How does a binder hold on to a surface where greasy side chains sit beside charged ones and stretches of exposed backbone? This site on L-rhamnose 1-epimerase poses that problem, with leucines, tryptophans and arginines spread over helices, strands and loops.

The target sequence: MRRVAQVIGLRPGKAAEYRELHRAVPGPVLDRLRRSHIANYSIHLLGDRLFSYFEYHGEDLAADLALMADDPATQEWWRLTAPCQRPVDEAGPGAWWASGEQVFLME

The starting binder, a 122-residue nanobody: EVQLVESGGGLVQAGGSLRLFCAASGFKFSAHIMAWLRQAPGKRREWVAMISLDDSAYYADSVKDRFTISRDNAKNTVSLQMNSLKPEDTAIYFCAAFPPFYFSAEEGLAHWGQGTQVTVSS

The predicted pose of the binder on its target:
Amino acid sequence: MRRVAQVIGLRPGKAAEYRELHRAVPGPVLDRLRRSHIANYSIHLLGDRLFSYFEYHGEDLAADLALMADDPATQEWWRLTAPCQRPVDEAGPGAWWASGEQVFLME
Amino acid sequence: EVQLVESGGGLVQAGGSLRLFCAASGFKFSAHIMAWLRQAPGKRREWVAMISLDDSAYYADSVKDRFTISRDNAKNTVSLQMNSLKPEDTAIYFCAAFPPFYFSAEEGLAHWGQGTQVTVSS
Repeated sequence: MRRVAQVIGLRPGKAAEYRELHRAVPGPVLDRLRRSHIANYSIHLLGDRLFSYFEYHGEDLAADLALMADDPATQEWWRLTAPCQRPVDEAGPGAWWASGEQVFLME
Repeated sequence: EVQLVESGGGLVQAGGSLRLFCAASGFKFSAHIMAWLRQAPGKRREWVAMISLDDSAYYADSVKDRFTISRDNAKNTVSLQMNSLKPEDTAIYFCAAFPPFYFSAEEGLAHWGQGTQVTVSS
């Protein structure tokens, strides 16, 4: 199992839109996440930043993420959510969300 | 098969302009963030510009107001207009594509081109 924590910025004026979009995430998008073995997925808004956390319970994260990227419902969802976001400088090359290093865990 | 092919690089004098192009195939172009990155000799690869699915653009501070990224979803192309070029812009420029979720180069989900050389002489 992998624990993933990430951060991304919000574009100015997009916080309300981002909240509204997530009031009713489409069922097919949630189904794709479950089929890719993603659980306990949360996104927290603070100021002009979004903090996400999820747990991955599969055997091949890259393959499961590729299935998400090929899913038409997920692609349409990203066309709504990605325009609200802006990358932070800490994001590495080829990344949209910046990944955090786990420095403490208590189960 | 995924392909990203850059073109338009070359030698230009400081103060000049170049336009880079990237042709993409083998993936759902309209569902990807498109980006330009660069790597100067002896330096780490750094991002230059990104363009979201709705054409919203983001730039590194070092190129802001001089460079313009744009995309054409009908032709599956992304371009970088580079104006007011400086010697420090000399680098290999790479086109990249990635979905707007958790992805990193370490996970192998970003797609990369081979790069095109830009050389700015003083």

Every structure and binding effect here comes from computation, not measurement. Residues are numbered sequentially along each chain, not by an antibody scheme. Each step modifies the running best, which at first is the starting binder.

## Step 1: D54F

What happens when an acid in CDR2 becomes aromatic? D54F is predicted to weaken binding severely. The binder's Asp54 forms a salt bridge with target Arg11 and rests against Pro83. Phenylalanine cannot pair with that charge, a plausible cause, though the variant cannot be placed reliably on the target.

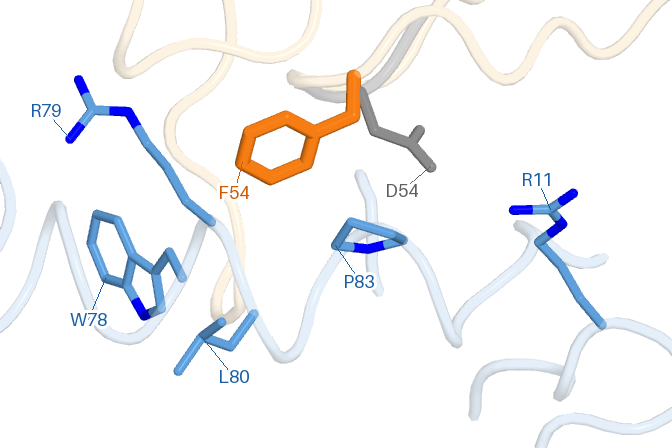
D54F laid onto the earlier pose, with the old side chain gray, the new one orange and target residues, including Arg11 and Pro83, blue. These views use one predicted model apiece and draw its polar contacts as dashes; the text follows the consensus of the predictions, so the two can differ.

## Step 2: L53D

Would an acid suit the position next door? L53D is expected to reduce affinity sharply. Leucine lies against target Trp78 and Arg79. Aspartate trades that packing for a salt bridge to Arg79, while the binder's Asp54 loses its own bridge to Arg11. The new charge pair apparently cannot repay those losses.

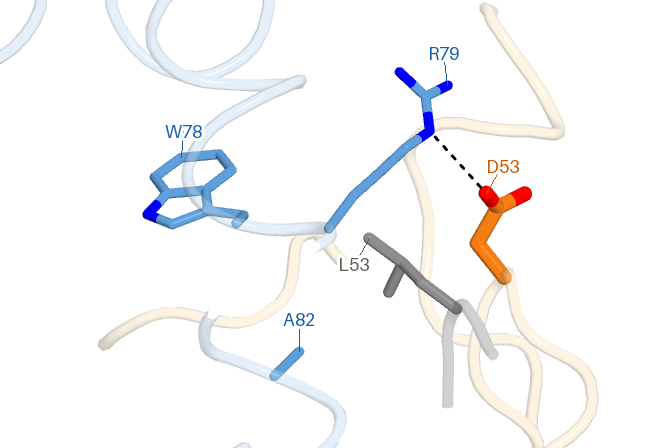
L53D beside target Trp78, Arg79 and Ala82.

## Step 3: S104T

Does an extra methyl group in CDR3 matter? S104T leaves predicted binding about the same and is not kept. Serine only grazes target Ala95, and threonine finds no lasting partner, suggesting that this side chain contributes little.

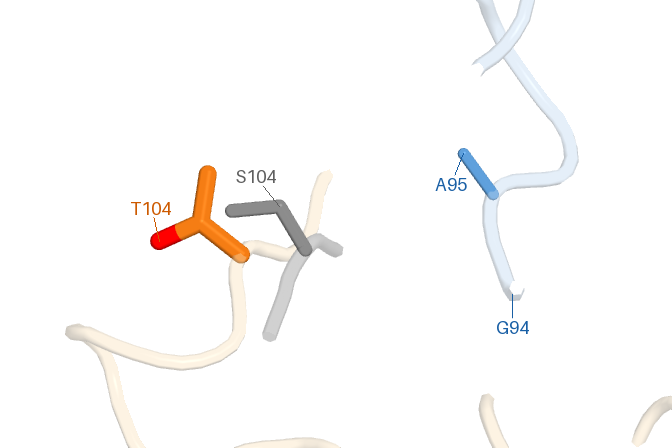
S104T near target Gly94 and Ala95.

## Step 4: F98H + F103I

What if two CDR3 phenylalanines change together? F98H + F103I is predicted to be tolerated, without displacing the running best. His98 keeps the old ring's packing against target Ala95 and Trp96 and hydrogen-bonds to the Gly94 backbone. Ile103 gives up target Leu65 and merely brushes Gln6 and Ser99. Both replacements could be neutral, or their effects could cancel.

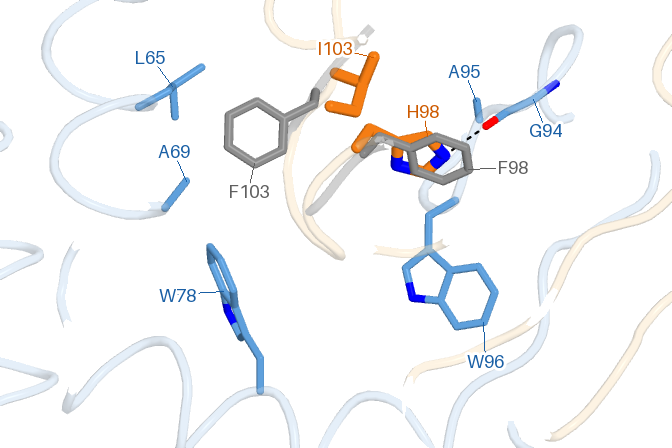
F98H + F103I with target Leu65, Gly94, Ala95 and Trp96.

## Step 5: L53Y + F101D

How does adding a ring in CDR2 while removing one in CDR3 play out? L53Y + F101D is predicted to be highly damaging. Beforehand, Leu53 touches target Trp78 and Arg79, and Phe101 touches target Leu65 and Trp78. Afterward, no dependable pose emerges. A charge among those nonpolar neighbors of Phe101 is probably costly, but neither replacement is tested alone.

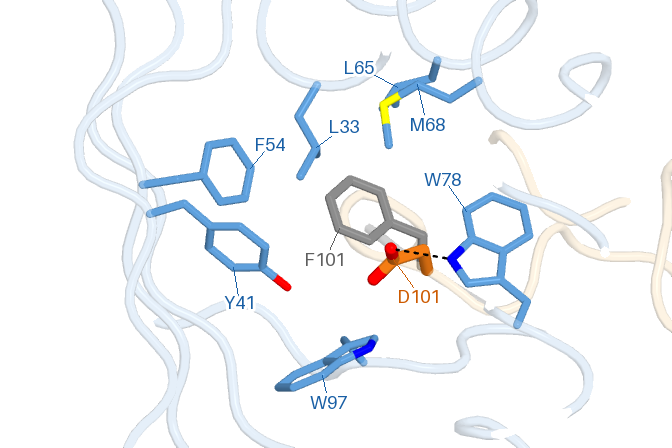
F101D among target Tyr41, Leu65, Met68 and Trp78.

## Step 6: S56D + Y102F

What comes of gaining a charge and dropping a ring's hydroxyl? S56D + Y102F is expected to leave affinity essentially unchanged, so the starting binder stays. At position 56, a hydrogen bond to target Arg11 becomes a salt bridge. The ring at 102 moves from target Val4, Gln6, Leu61 and Leu65 to Phe54 and Met68, and its backbone bonds to Gln6. The binder's Tyr58 loses contact with Arg11 and the Gln85 backbone, perhaps offsetting any gain.

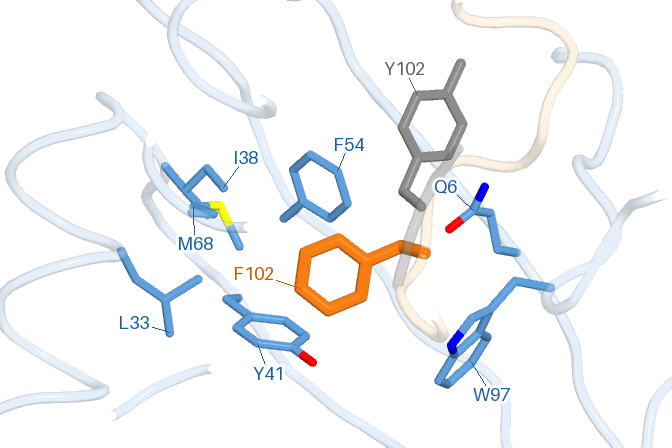
Y102F with target Gln6, Phe54 and Met68.

## Step 7: D54P + F103S

What about proline in CDR2 together with serine in CDR3? D54P + F103S is predicted to strengthen binding and becomes the running best. Pro54 still meets target Pro83, but the salt bridge to Arg11 disappears, as does the hydrogen bond from the binder's Ser56. Position 103 exchanges packing on target Leu65 for a hydrogen bond to the Gly94 backbone, and the binder's Ser52 gains contact with Trp96. A small polar group may suit that exposed backbone, although this step cannot divide the credit.

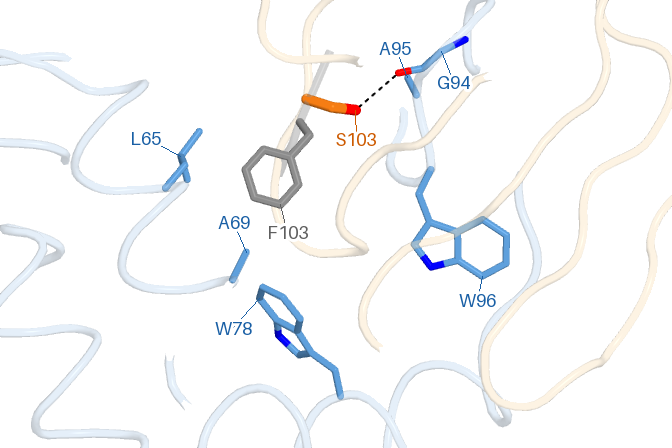
F103S with target Leu65, Gly94 and Trp96.

## Step 8: A105I

Does a larger nonpolar side chain fit at position 105? A105I is expected to enhance affinity and is carried forward. Alanine hardly reaches target Pro93, whereas isoleucine settles against both Pro93 and Gly94. Covering the proline ring and adjoining backbone seems to outweigh the contact that the binder's Trp112 loses with Gly94.

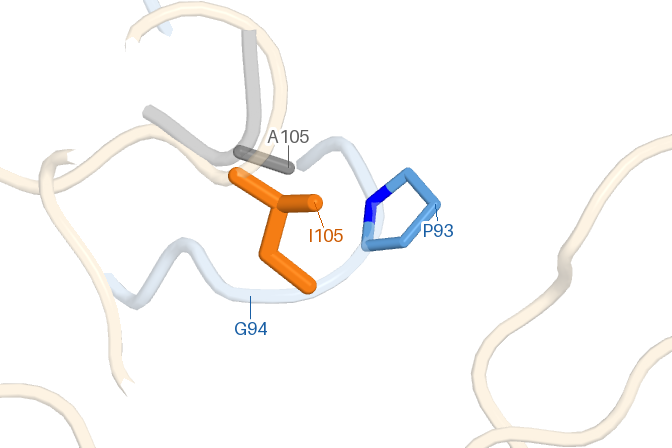
A105I beside target Pro93 and Gly94.

## Step 9: I105D

Can the same position take a charge? I105D is predicted to weaken binding. Aspartate only skims target Pro93 and gives up isoleucine's packing on Pro93 and Gly94. Neither residue offers a positive charge, so the carboxylate probably earns nothing in return.

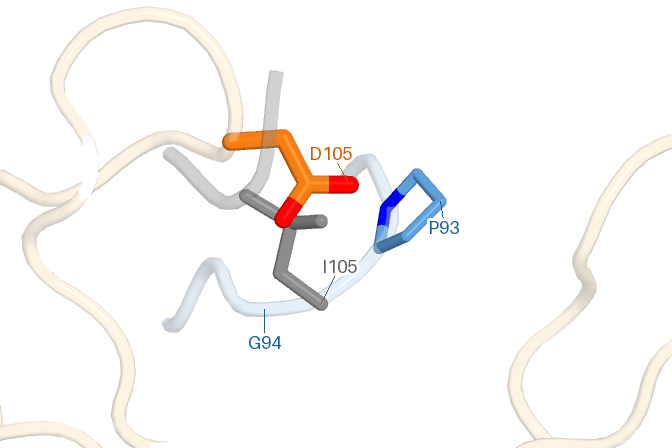
I105D beside target Pro93 and Gly94.

## Step 10: I105T

Would threonine, branched like isoleucine, serve there? I105T is expected to reduce affinity, so Ile105 stays. The shorter, more polar side chain makes no persistent contact with the target. Taken with alanine and aspartate, this suggests that nonpolar reach matters more than branching.

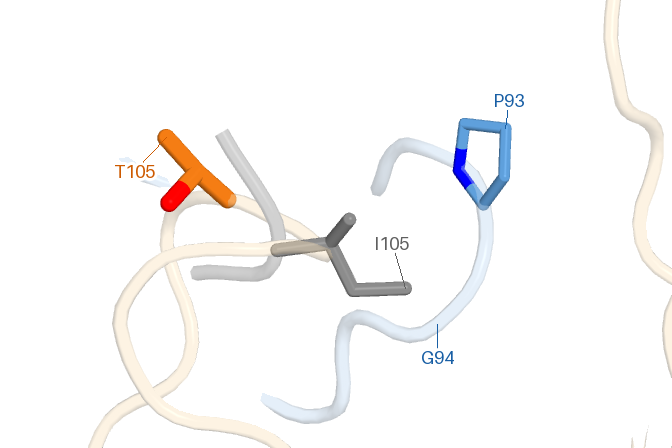
I105T beside target Pro93 and Gly94.

## Step 11: Y102F

What does removing the Tyr102 hydroxyl do on its own? Y102F is predicted to be damaging. In the running best, tyrosine hydrogen-bonds to target Arg2 and packs against Arg2, Val4, Gln6, Phe54, Leu61 and Leu65. Phenylalanine retains only Gln6, Phe54 and Leu65, and the binder's Ser103 loses its bond to Gly94. The hydroxyl may help position the loop. The neutral result in step 6 involves a different background and an accompanying replacement.

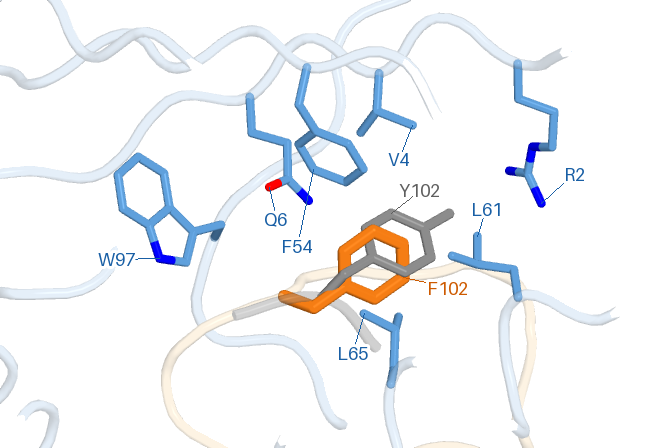
Y102F among target Arg2, Val4, Gln6, Phe54 and Leu61.

## Step 12: L53F

Is there room for a ring at position 53? L53F is predicted to be tolerated, with no clear gain, and is not kept. Leucine touches target Trp78, Arg79 and Ala82, while phenylalanine leans on Arg79 alone. The contacts do not explain why this narrower footprint costs so little.

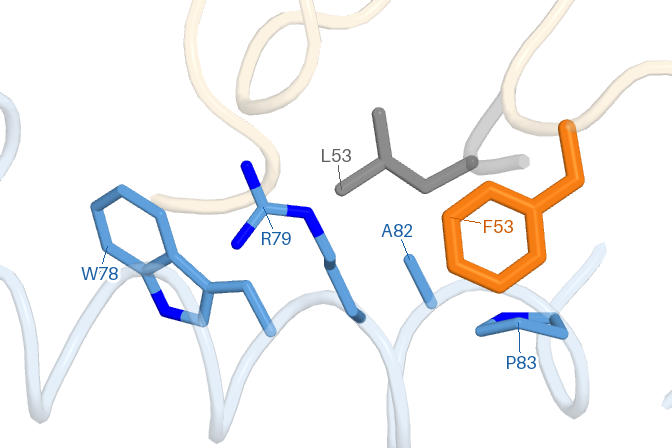
L53F near target Trp78, Arg79 and Ala82.

## Step 13: F101I

Can an aliphatic side chain stand in for Phe101? F101I is predicted to weaken binding. The ring now occupies a pocket formed by target Leu33, Ile38, Tyr41, Phe54, Leu65, Met68 and Trp78. Isoleucine gains a backbone hydrogen bond to Gln6 but reaches only Tyr41, Met68 and Trp78, and the binder's Pro100 loses Ala82 and Trp96. The pocket seems to need the ring's size and shape.

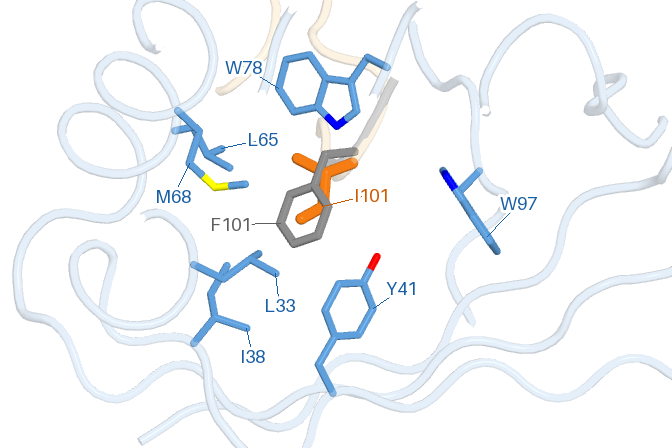
F101I among target Leu33, Ile38, Tyr41, Met68 and Trp78.

## Step 14: I33K

How does lysine fare in CDR1? I33K is expected to reduce affinity drastically. Ile33 sits against target Trp96, which several other binder side chains also surround. The variant has no trustworthy pose, but burying an unpaired charge in that cluster is a likely problem.

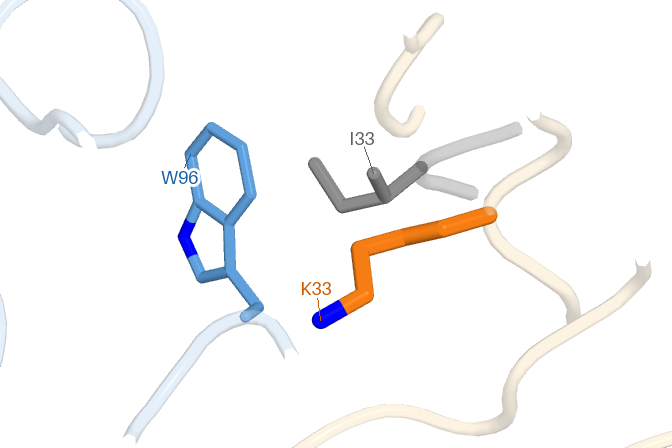
I33K beside target Trp96.

## Step 15: P54D

What if aspartate returns to position 54? P54D is predicted to be advantageous and gives the new running best. Proline makes only glancing contact with target Pro83, whereas aspartate packs against it and restores the salt bridge to Arg11. This suggests that the gain in step 7 comes from F103S, in spite of the proline.

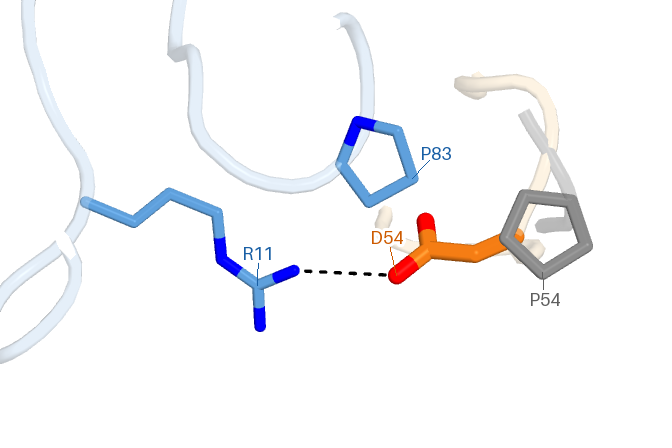
P54D with target Arg11 and Pro83.

## Step 16: P99L

Does CDR3 need its proline at position 99? P99L has little effect on predicted affinity, and Pro99 stays. Leucine keeps target Trp78 and adds Leu65. Meanwhile, CDR1 gains contacts with Ala69 and Trp78 but loses Gln75 and a hydrogen bond to Arg79, in what looks like an even trade.

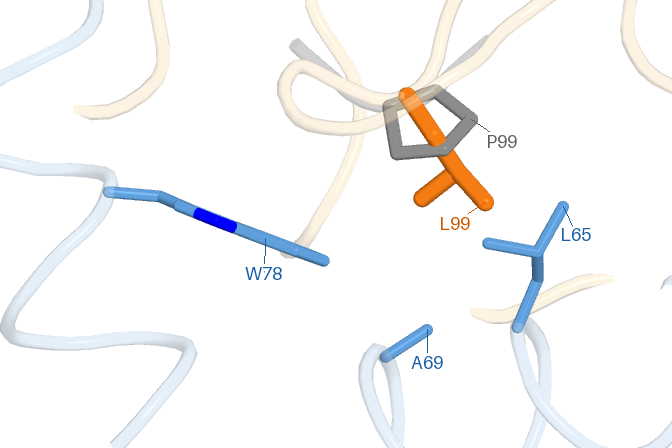
P99L near target Leu65, Ala69 and Trp78.

## Step 17: D54M

Could a flexible, uncharged side chain work at position 54? D54M is predicted to weaken binding greatly. Methionine lies against target Arg79 and Pro83 but cannot form the bridge to Arg11. The binder's Leu53 and Pro100 also lose Ala82, despite gains elsewhere in CDR3. Since proline lacks the bridge too and costs less, bulk may add to the penalty for methionine and phenylalanine.

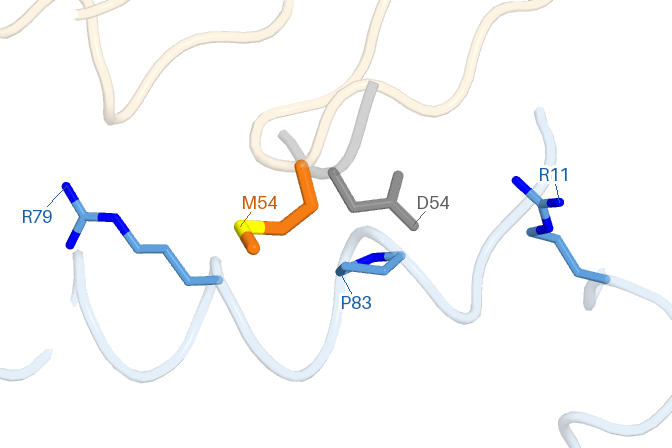
D54M with target Arg11, Arg79 and Pro83.

## Step 18: Y102N

Can a small polar residue do the job of Tyr102? Y102N is predicted to be severely damaging. Asparagine touches and hydrogen-bonds to target Gln6, but loses the bond to Arg2 and the packing on Val4, Phe54 and Leu61. The binder's Ser103 and Ile105 both let go of Gly94. The milder penalty for phenylalanine suggests that ring and hydroxyl each contribute.

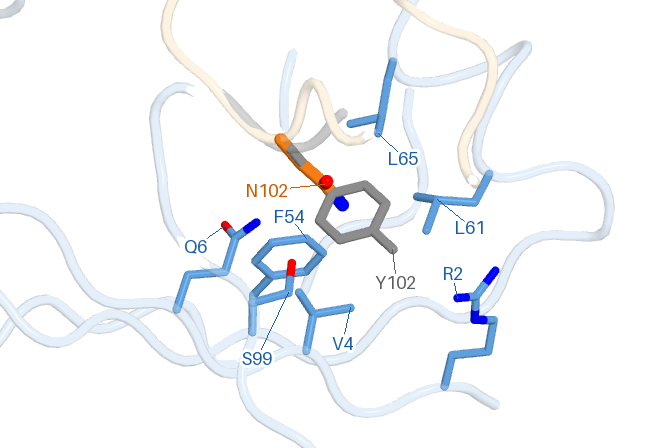
Y102N among target Arg2, Val4, Gln6, Phe54 and Leu61.

## What this target wants

The best design overall is the one from step 15. It differs from the start by F103S + A105I and is predicted to bind much more strongly, with a confidently modelled interface.

Its sequence: EVQLVESGGGLVQAGGSLRLFCAASGFKFSAHIMAWLRQAPGKRREWVAMISLDDSAYYADSVKDRFTISRDNAKNTVSLQMNSLKPEDTAIYFCAAFPPFYSSIEEGLAHWGQGTQVTVSS

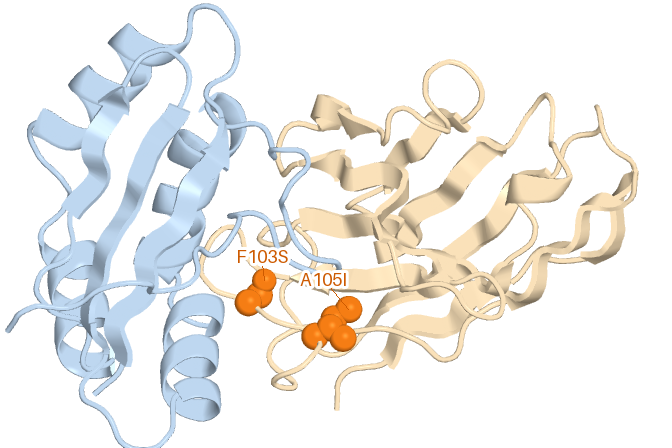
The final complex, with the target pale blue, the binder pale orange and the changed side chains, Ser103 and Ile105, as orange spheres.

The predictions favor a CDR3 anchored by aromatic rings: phenylalanine at 101 for the pocket around target Tyr41, Met68 and Trp78, and tyrosine at 102 to cover the strands and bond to Arg2. Along the target's Pro93 and Gly94, they favor nonpolar isoleucine at 105 and, on less direct evidence, a small hydrogen-bonding serine at 103.

Outside CDR3, they favor aspartate at 54 opposite target Arg11, leucine or phenylalanine at 53 against the helix bearing Arg79, and isoleucine over lysine at 33 beside Trp96. Binder positions 99 and 104 accept the replacements tried.

The changes to avoid, by these predictions, are charges at the nonpolar contacts made by 33, 53 and 105, bulky uncharged residues at 54, and smaller side chains at 101, 102 or 105. A new hydrogen bond or salt bridge does not reliably make up for the packing it displaces.